Substitutions in a minibinder against a bacterial glutamine amidotransferase

Target, a bacterial glutamine amidotransferase: MDDRVTQFVQQHEIPFQILRPFAGDALPSDDAEIGASVIYGGSFNVYEEEKYPFLHEENRWIESCLKREIPLLGICQGAQSIARVLGAFAGPLPEERCEFGSYPIVPTEAGSAYFPEKLFVPESHYHEFHIPAGAERLAYSENFERQAMKYGKNAYAFQFHPELTPEGFKRLQKRNTHLYAMPGSQGAEEQNKALLQHDEAMETWLESFMRIFLSDLLEEK

Starting binder: SEAAFARARRLAEEGRPYRELIDVLLEALSRAEVVAALDEIDEEYGMPAPRLYNAVLVIRPRRR

Predicted starting complex, target first:
């Protein structure tokens, strides 16, 4: 696995399972013992549940995690799904723009507990999410007011991709080439330089965040 | 079918989102077969296969 979230869980020998609801994998029942869950991104629009019924299955899982206060993290599309389940808008901007590359995010006052004053993060998105009632915005970027949020005790949503290495980002560069033509995109050479330059700080930050996110599991014996 | 794969490959060459490839492939394949087809197309373009479609990580409690 080249994803830093899964690597963290594996390195700490915490049991986990990777499921793909789109492919027909069943998500756990409401009464299953669950320590945490992470909803990764994809290329689906979160508001198209009628066209892609597996999104209803993911939304029911998100609702279950929120109700049970199971630690929950949504990344990119997963963040947008969490915001939507909580009743906030998630989808396209009125004026089309994107973030594709390595971008600085800045904490809010509340976010200063989680983020340094500036952190360069991998980005590949052109949709946004709004902050639902009861959630707290933690970070923003120059062009997207909402980069991170927290809901309740232990639910988090990040628009950026803290799980990706520079090598992992190459997959997005090959698959999302239409983003290079959108306002806000970085060019590929700029992306490659900036992702490498900032990767150590990103890795260090993600390890620190994962210790907060999974603190109950890390204290178990 | 061969036609669905050819259309999906053209979309991949154009850098279109996986959603569009998935739509084309679902005309001929089951969801599980679509996942395998996407892995094959990604391999043709020199990409590792994982995590380009909605994955859910379920982390279990440690054993007592």
């Amino acid at each position: 696995m080249d994803d830093r979230v899964t690597q963290f869980v594996q390195q700490h020998e915490i049991p986990f399972q990777i499921l793909r609801p789109f492919a027909g994998d069943a998500l756990p029942s409401d009464d299953a013992e669950i320590g945490a869950s992470v909803i990764y991104g994809g290329s689906f629009n979160v508001y198209e549940e009628e066209k892609y019924p597996f999104l209803h299955e993911e939304n029911r899982w998100i609702e279950s995690c929120l109700k049970r206060e199971i630690p929950l993290l949504g990344i990119c599309q997963g963040a947008q799904s969490i915001a939507r389940v909580l009743g906030a808008f998630a989808g396209p901007l009125p004026e089309e723009r994107c973030e594709f590359g390595s971008y600085p995010i800045v904490p809010t006052e509340a976010g200063s507990a989680y983020f340094p004053e500036k952190l360069f993060v991998p980005e590949s998105h052109y949709h946004e999410f709004h902050i639902p009632a009861g959630a707290e915005r933690l970070a923003y970027s120059e062009n997207f007011e909402r980069q991170a949020m927290k809901y309740g005790k232990n639910a988090y949503a990040f628009q950026f991709h803290p799980e990706l290495t520079p090598e992992g980002f190459k997959r997005l560069q090959k698959r999302n080439t239409h983003l290079y033509a959108m306002p806000g995109s970085q060019g590929a050479e700029e992306q490659n330089k900036a992702l490498l330059q900032h990767d150590e700080a990103m890795e260090t930050w993600l390890e620190s965040f994962m210790r907060i996110f999974l603190s109950d599991l890390l204290e178990e014996k | 079918s061969e036609a669905a794969f050819a259309r999906a490959r053209r979309l991949a060459e154009e850098g279109r989102p996986y959603r569009e490839l998935i739509d084309v492939l679902l005309e001929a394949l089951s969801r599980a077969e679509v996942v395998a087809a996407l892995d094959e197309i990604d391999e043709e373009y020199g990409m590792p296969a994982p995590r380009l479609y909605n994955a859910v990580l379920v982390i279990r409690p440690r054993r007592r």

All structures and binding effects described here were predicted by computation, and none was measured.

Mutant 1. P17D/I22T/R31K moved predicted binding downward. Binder loop residue P17 had rested against target H178, whereas aspartate only grazed target S43. T22 kept its helix-face contacts with target F22 and F44, but K31 lost the arginine's hydrogen bonds to the backbone of target P21 and F22. Lysine's single amino group may have replaced the branched guanidinium poorly.

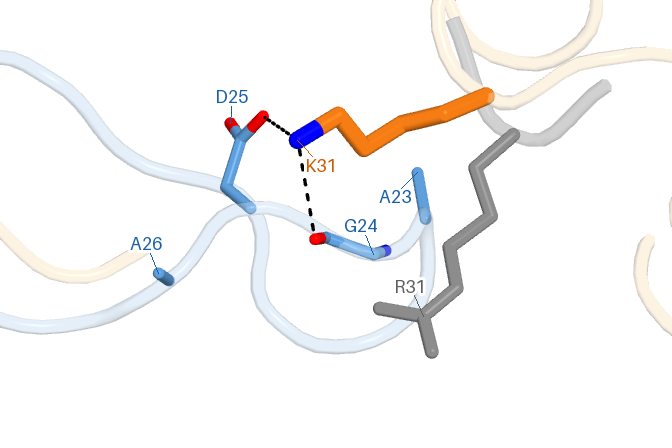
R31K near target A23 and G24, with the old binder laid onto the new pose, the old side chain gray, the new one orange and target residues blue. These views use one predicted model apiece and draw its polar contacts as dashes; the text counts only contacts that most of the models share.

Mutant 2. The R19V/D23Y variant's predicted affinity sank below that of the working design, still the starting sequence. In the binder's second helix, R19 had hydrogen-bonded to target S43 and lain against F44 and Y52, but the short valine scarcely reached this surface. Binder Y23 kept the hydrogen bond to target Y52 but, being uncharged, gave up the salt bridge with target K51.

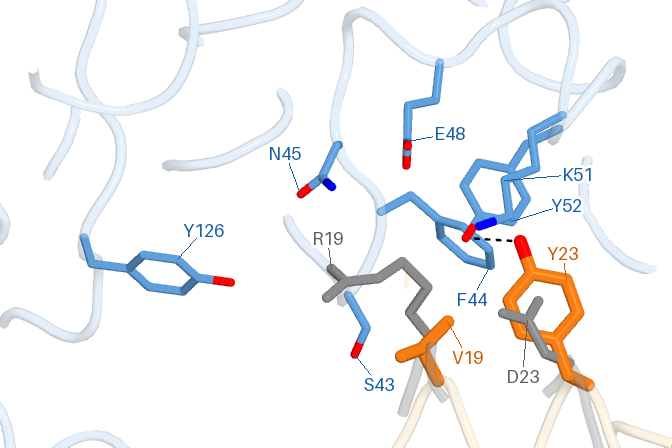
R19V/D23Y among target S43, F44, K51 and Y52.

Mutant 3. I22L/L26F destabilized the modelled complex. Binder L22 shifted from target F22 toward S43, while binder F26 added target F44 and Y52 to the leucine's contact with F22. Nearby, binder R19 lost its hold on target S43 and approached the like-charged K51, so the extra aromatic contact may have disturbed its neighbors.

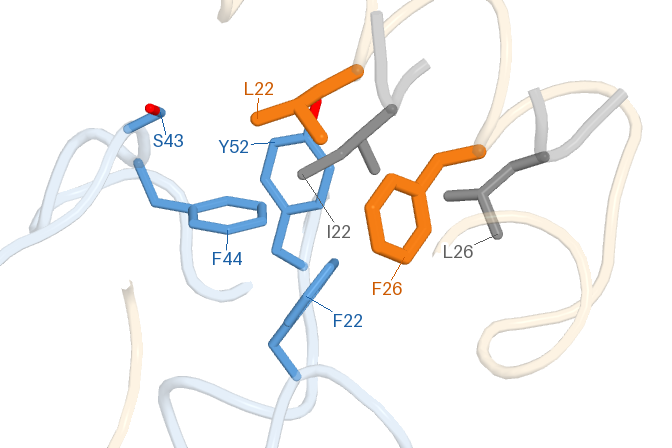
I22L/L26F beside target F22, S43, F44 and Y52.

Mutant 4. Y18F/R31H/L52Q gave a binder predicted to be looser than the working design. Binder F18 stayed against target R175, and Q52, at a previously unengaged loop position, reached target M1, D3 and Y40. Binder H31 still touched target F22 but, like lysine earlier, lacked the hydrogen bonds to the target backbone, suggesting that arginine suited this position.

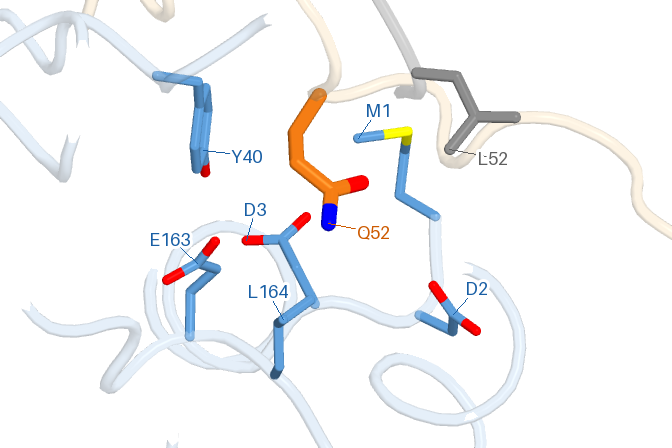
L52Q near target M1, D3 and Y40, with the old binder laid onto the new pose.

Mutant 5. The predicted affinity conferred by S30P/R51F exceeded that of the working design. Binder loop residue 51 left target M1 to lie against R171 and L172, and its backbone hydrogen-bonded to target R20. A neutral ring plausibly suited that leucine and arginine better than another positive charge would. Binder position 30 made no lasting contact before or after, though proline may have stiffened its loop. Both substitutions were carried forward.

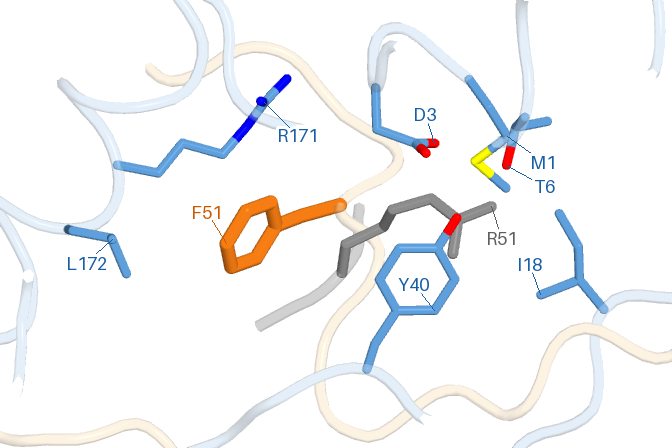
R51F with target M1, Y40, R171 and L172.

Mutant 6. Introducing V56A/R63P weakened predicted binding. In the binder's strand, A56 kept the backbone hydrogen bond to target L19 but lost valine's contacts with target P21, L27, I39 and E58. In the tail, P63 removed a salt bridge with target E33, and binder R60 lost contact with target E33 and I34. Either substitution could have been responsible.

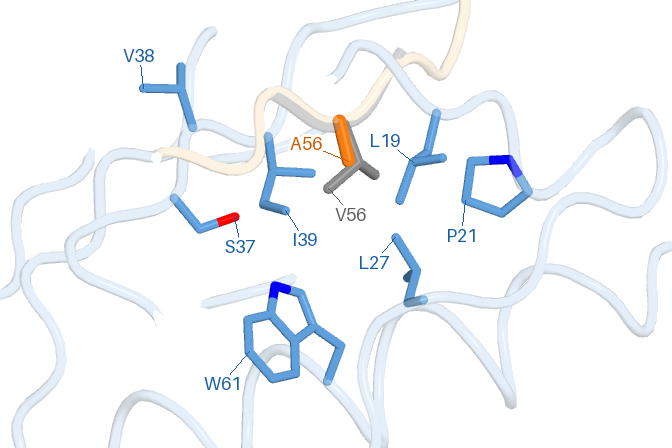
V56A facing target L19, P21, L27 and I39.

Mutant 7. R19Q/I59M sent predicted binding downward. Binder Q19 hydrogen-bonded to target E48 and Y52 but abandoned S43 and F44. In the binder's strand, M59 retained isoleucine's contacts with target V9, A36 and L214 and added I14, S37 and L217. The wider reach did not rescue the mutant, perhaps because flexible methionine costs more to order than a strand-favoring isoleucine.

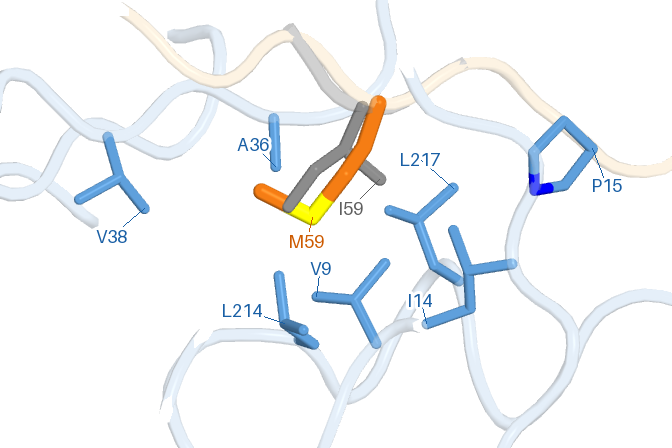
I59M among target V9, I14, A36, L214 and L217.

Mutant 8. The L52G/N54G/V56A variant's predicted affinity rose above the working design's. Binder L52 had by then settled against target M1, D3, I18 and Y40, and glycine traded these contacts for backbone hydrogen bonding with target S43. Binder G54 gave up contacts with target F22, F44, G41 and Q77, and A56 again kept only its backbone bond to target L19. Glycine's freedom probably let the loop fit more closely. Since V56A had also appeared in mutant 6, it was not clearly helpful itself. All three substitutions joined the working design.

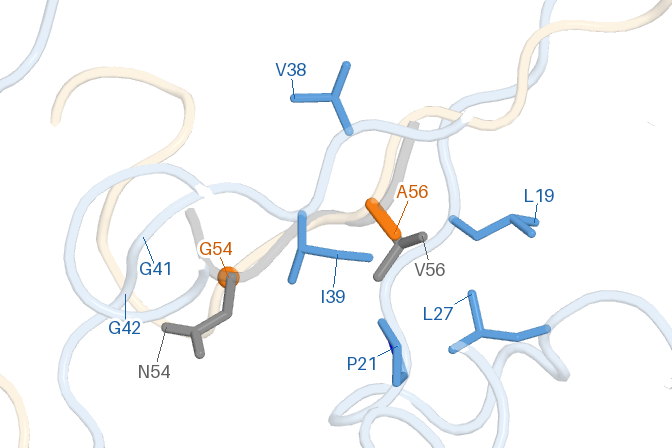
V56A and N54G near target L19, P21, I39, G41 and G42.

Mutant 9. L26M/Y53M left the predicted stability of the complex about unchanged and was not kept. Binder L26 now only brushed target Y52, whereas methionine contacted both F22 and Y52. Binder loop residue Y53 had spanned target R20, F22 and F44, but M53 retained only F22. The gain and loss may have cancelled.

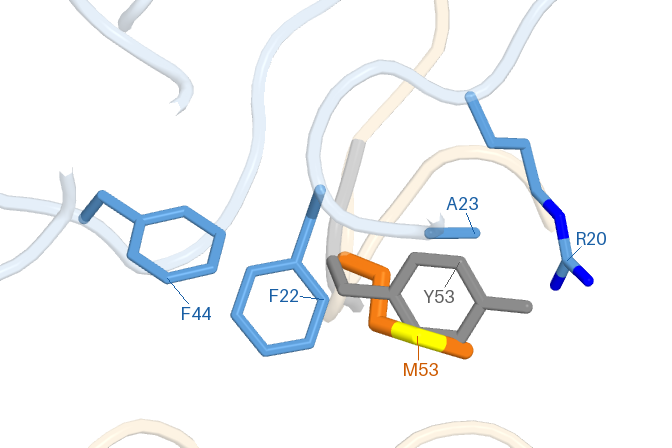
Y53M beside target R20, F22 and F44.

Mutant 10. Y18F/M47P/A55S produced a binder predicted to be far looser than the working design. Binder F18 and S55 preserved the contacts with target S43 and Y40, respectively. Binder loop residue M47 had lain against target R175 and hydrogen-bonded through its backbone to R171, while proline hardly met either. Proline's constrained ring and missing amide hydrogen may have distorted this loop.

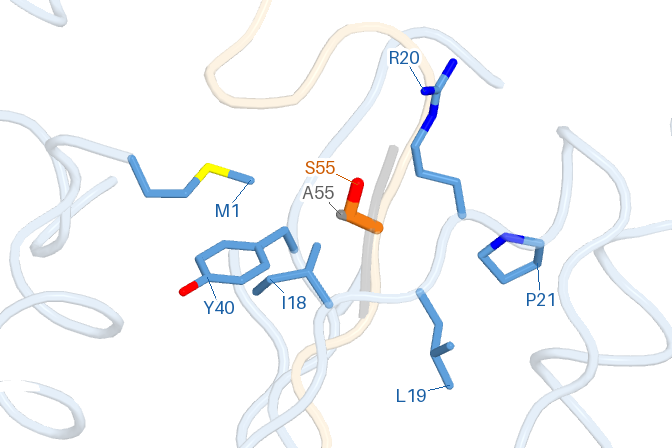
A55S near target I18, L19, R20 and Y40.

Mutant 11. The predicted affinity conferred by L57Y/R60K trailed that of the working design. Binder Y57 kept the strand pairing, extended toward target M1, V5, I18 and Y40, and hydrogen-bonded to target T6. Binder K60 kept its backbone bond to target P15 but lost arginine's side-chain contacts with P15 and Q17. That loss, or crowding by tyrosine, may have outweighed the additions.

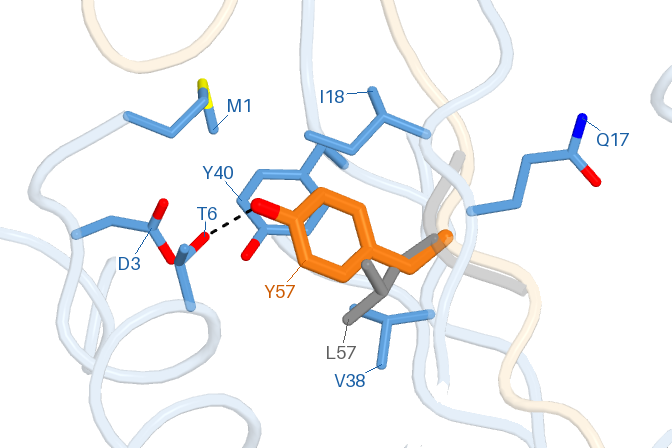
L57Y among target M1, T6, I18, V38 and Y40.

Mutant 12. Introducing E14D/G46D greatly weakened predicted binding. At the end of the binder's first helix, D14 lost the backbone hydrogen bond to target T177. Binder D46 exchanged glycine's backbone bond to target R171 for a salt bridge with K174, and binder F51 left target H161 and L172. The loop may have needed glycine's flexibility more than an added charge pair.

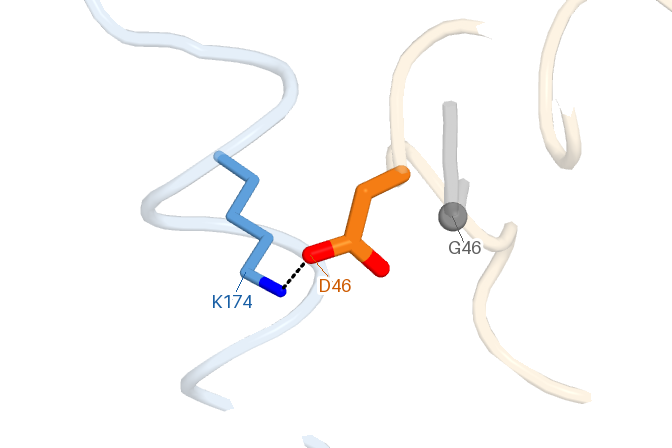
G46D and target K174, with the old binder laid onto the new pose.

Mutant 13. P17Y/L26Y moved predicted binding sharply downward. Binder Y17 added target Y126 to proline's contact with H178, and binder Y26 reached target F22 and Y52, hydrogen-bonding to the F22 backbone. However, binder G15 and R16 lost their backbone bonds to target H178 and R175. Proline may have held that loop in shape, although the size of the drop was not clearly explained.

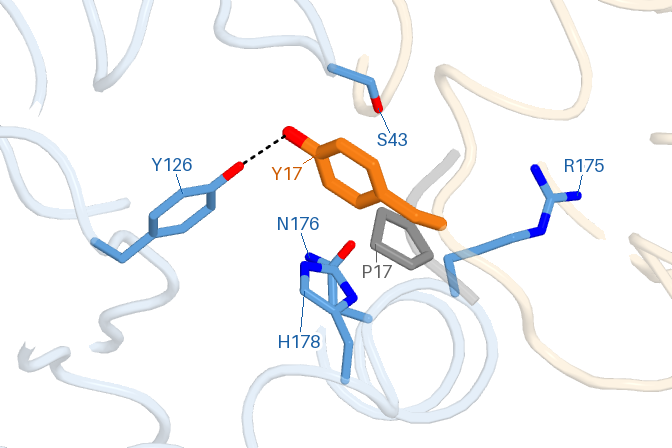
P17Y near target Y126, R175 and H178.

Mutant 14. The M47P/A56R variant's predicted affinity fell below the working design's. Binder R56 kept the strand bond to target L19, reached P21 and I39, and formed a salt bridge with target E58. Binder P47 again lost the backbone bond to target R171 and the close contact with R175. Proline was the likelier liability, though burying a charge beside nonpolar residues could also have been costly.

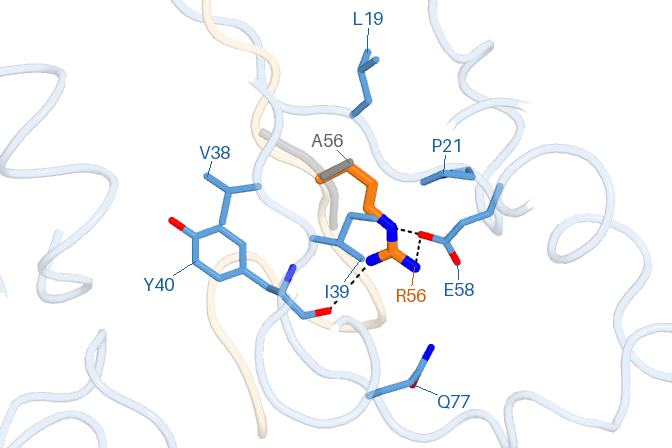
A56R among target L19, P21, I39 and E58.

Mutant 15. L26I/A56S strongly destabilized the modelled complex. Binder I26 lost leucine's slight contact with target Y52, while binder S56 added a hydrogen bond to target E58. Binder G15 also lost its bonds to target H178. These contacts did not readily explain so large a drop, though isoleucine favors helices less than leucine, and serine may have fitted poorly in a largely nonpolar pocket.

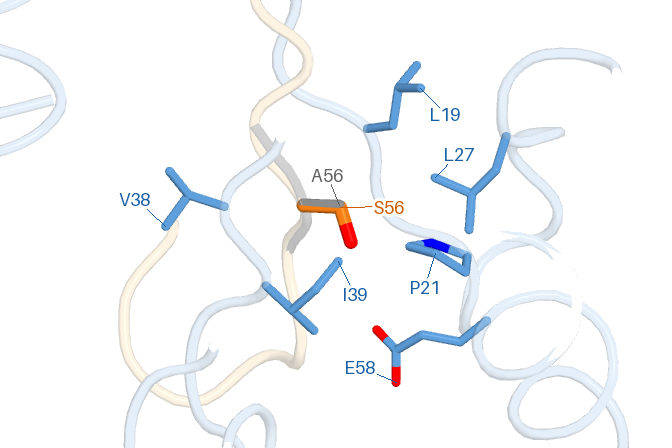
A56S facing target P21, L27, I39 and E58.

The best design overall was mutant 8, carrying S30P/R51F/L52G/N54G/V56A. It was predicted to bind far better than the starting binder, with a confidently modelled interface.

Final binder: SEAAFARARRLAEEGRPYRELIDVLLEALPRAEVVAALDEIDEEYGMPAPFGYGAALVIRPRRR

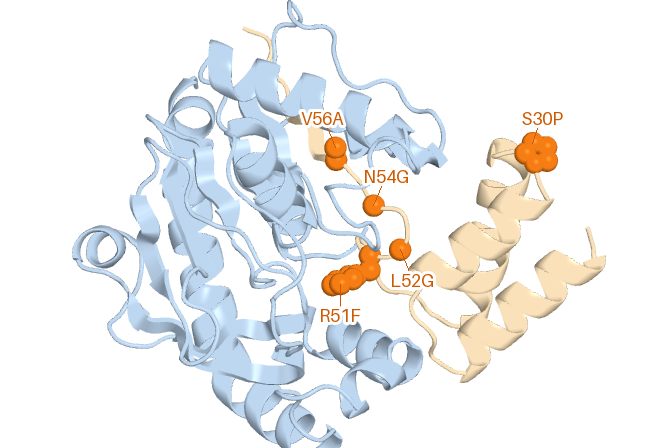
The final complex, with the target pale blue, the binder pale orange and side chains that differ from the start as orange spheres.

No substitution was tested alone, so preferences at single positions remained inferences. The predictions favored a binder whose residues 55 to 60 paired through their backbone with target P15 to L19 and G35 to Y40. Along that stretch, they favored aliphatic side chains at 57 to 59, alanine over serine or arginine at 56, and arginine at 60. In the preceding binder loop, they favored glycine at 46, 52 and 54, methionine at 47 against target R175, and phenylalanine at 51 against target H161, L164 and L172.

Elsewhere, the favored design covered target F22 with nonpolar or aromatic residues at binder positions 22, 34, 35 and 53, and bonded to its backbone through binder R31. It placed binder R19 and D23 at the polar patch of target N45, K51 and Y52, and binder P17 against target H178. The predictions disfavored mutants that shortened the arginines at 19, 31 or 60, put proline at 47 or aspartate at 46, or placed aromatic rings at 26. Extra side-chain contacts were often not enough, particularly when backbone hydrogen bonds were lost alongside them.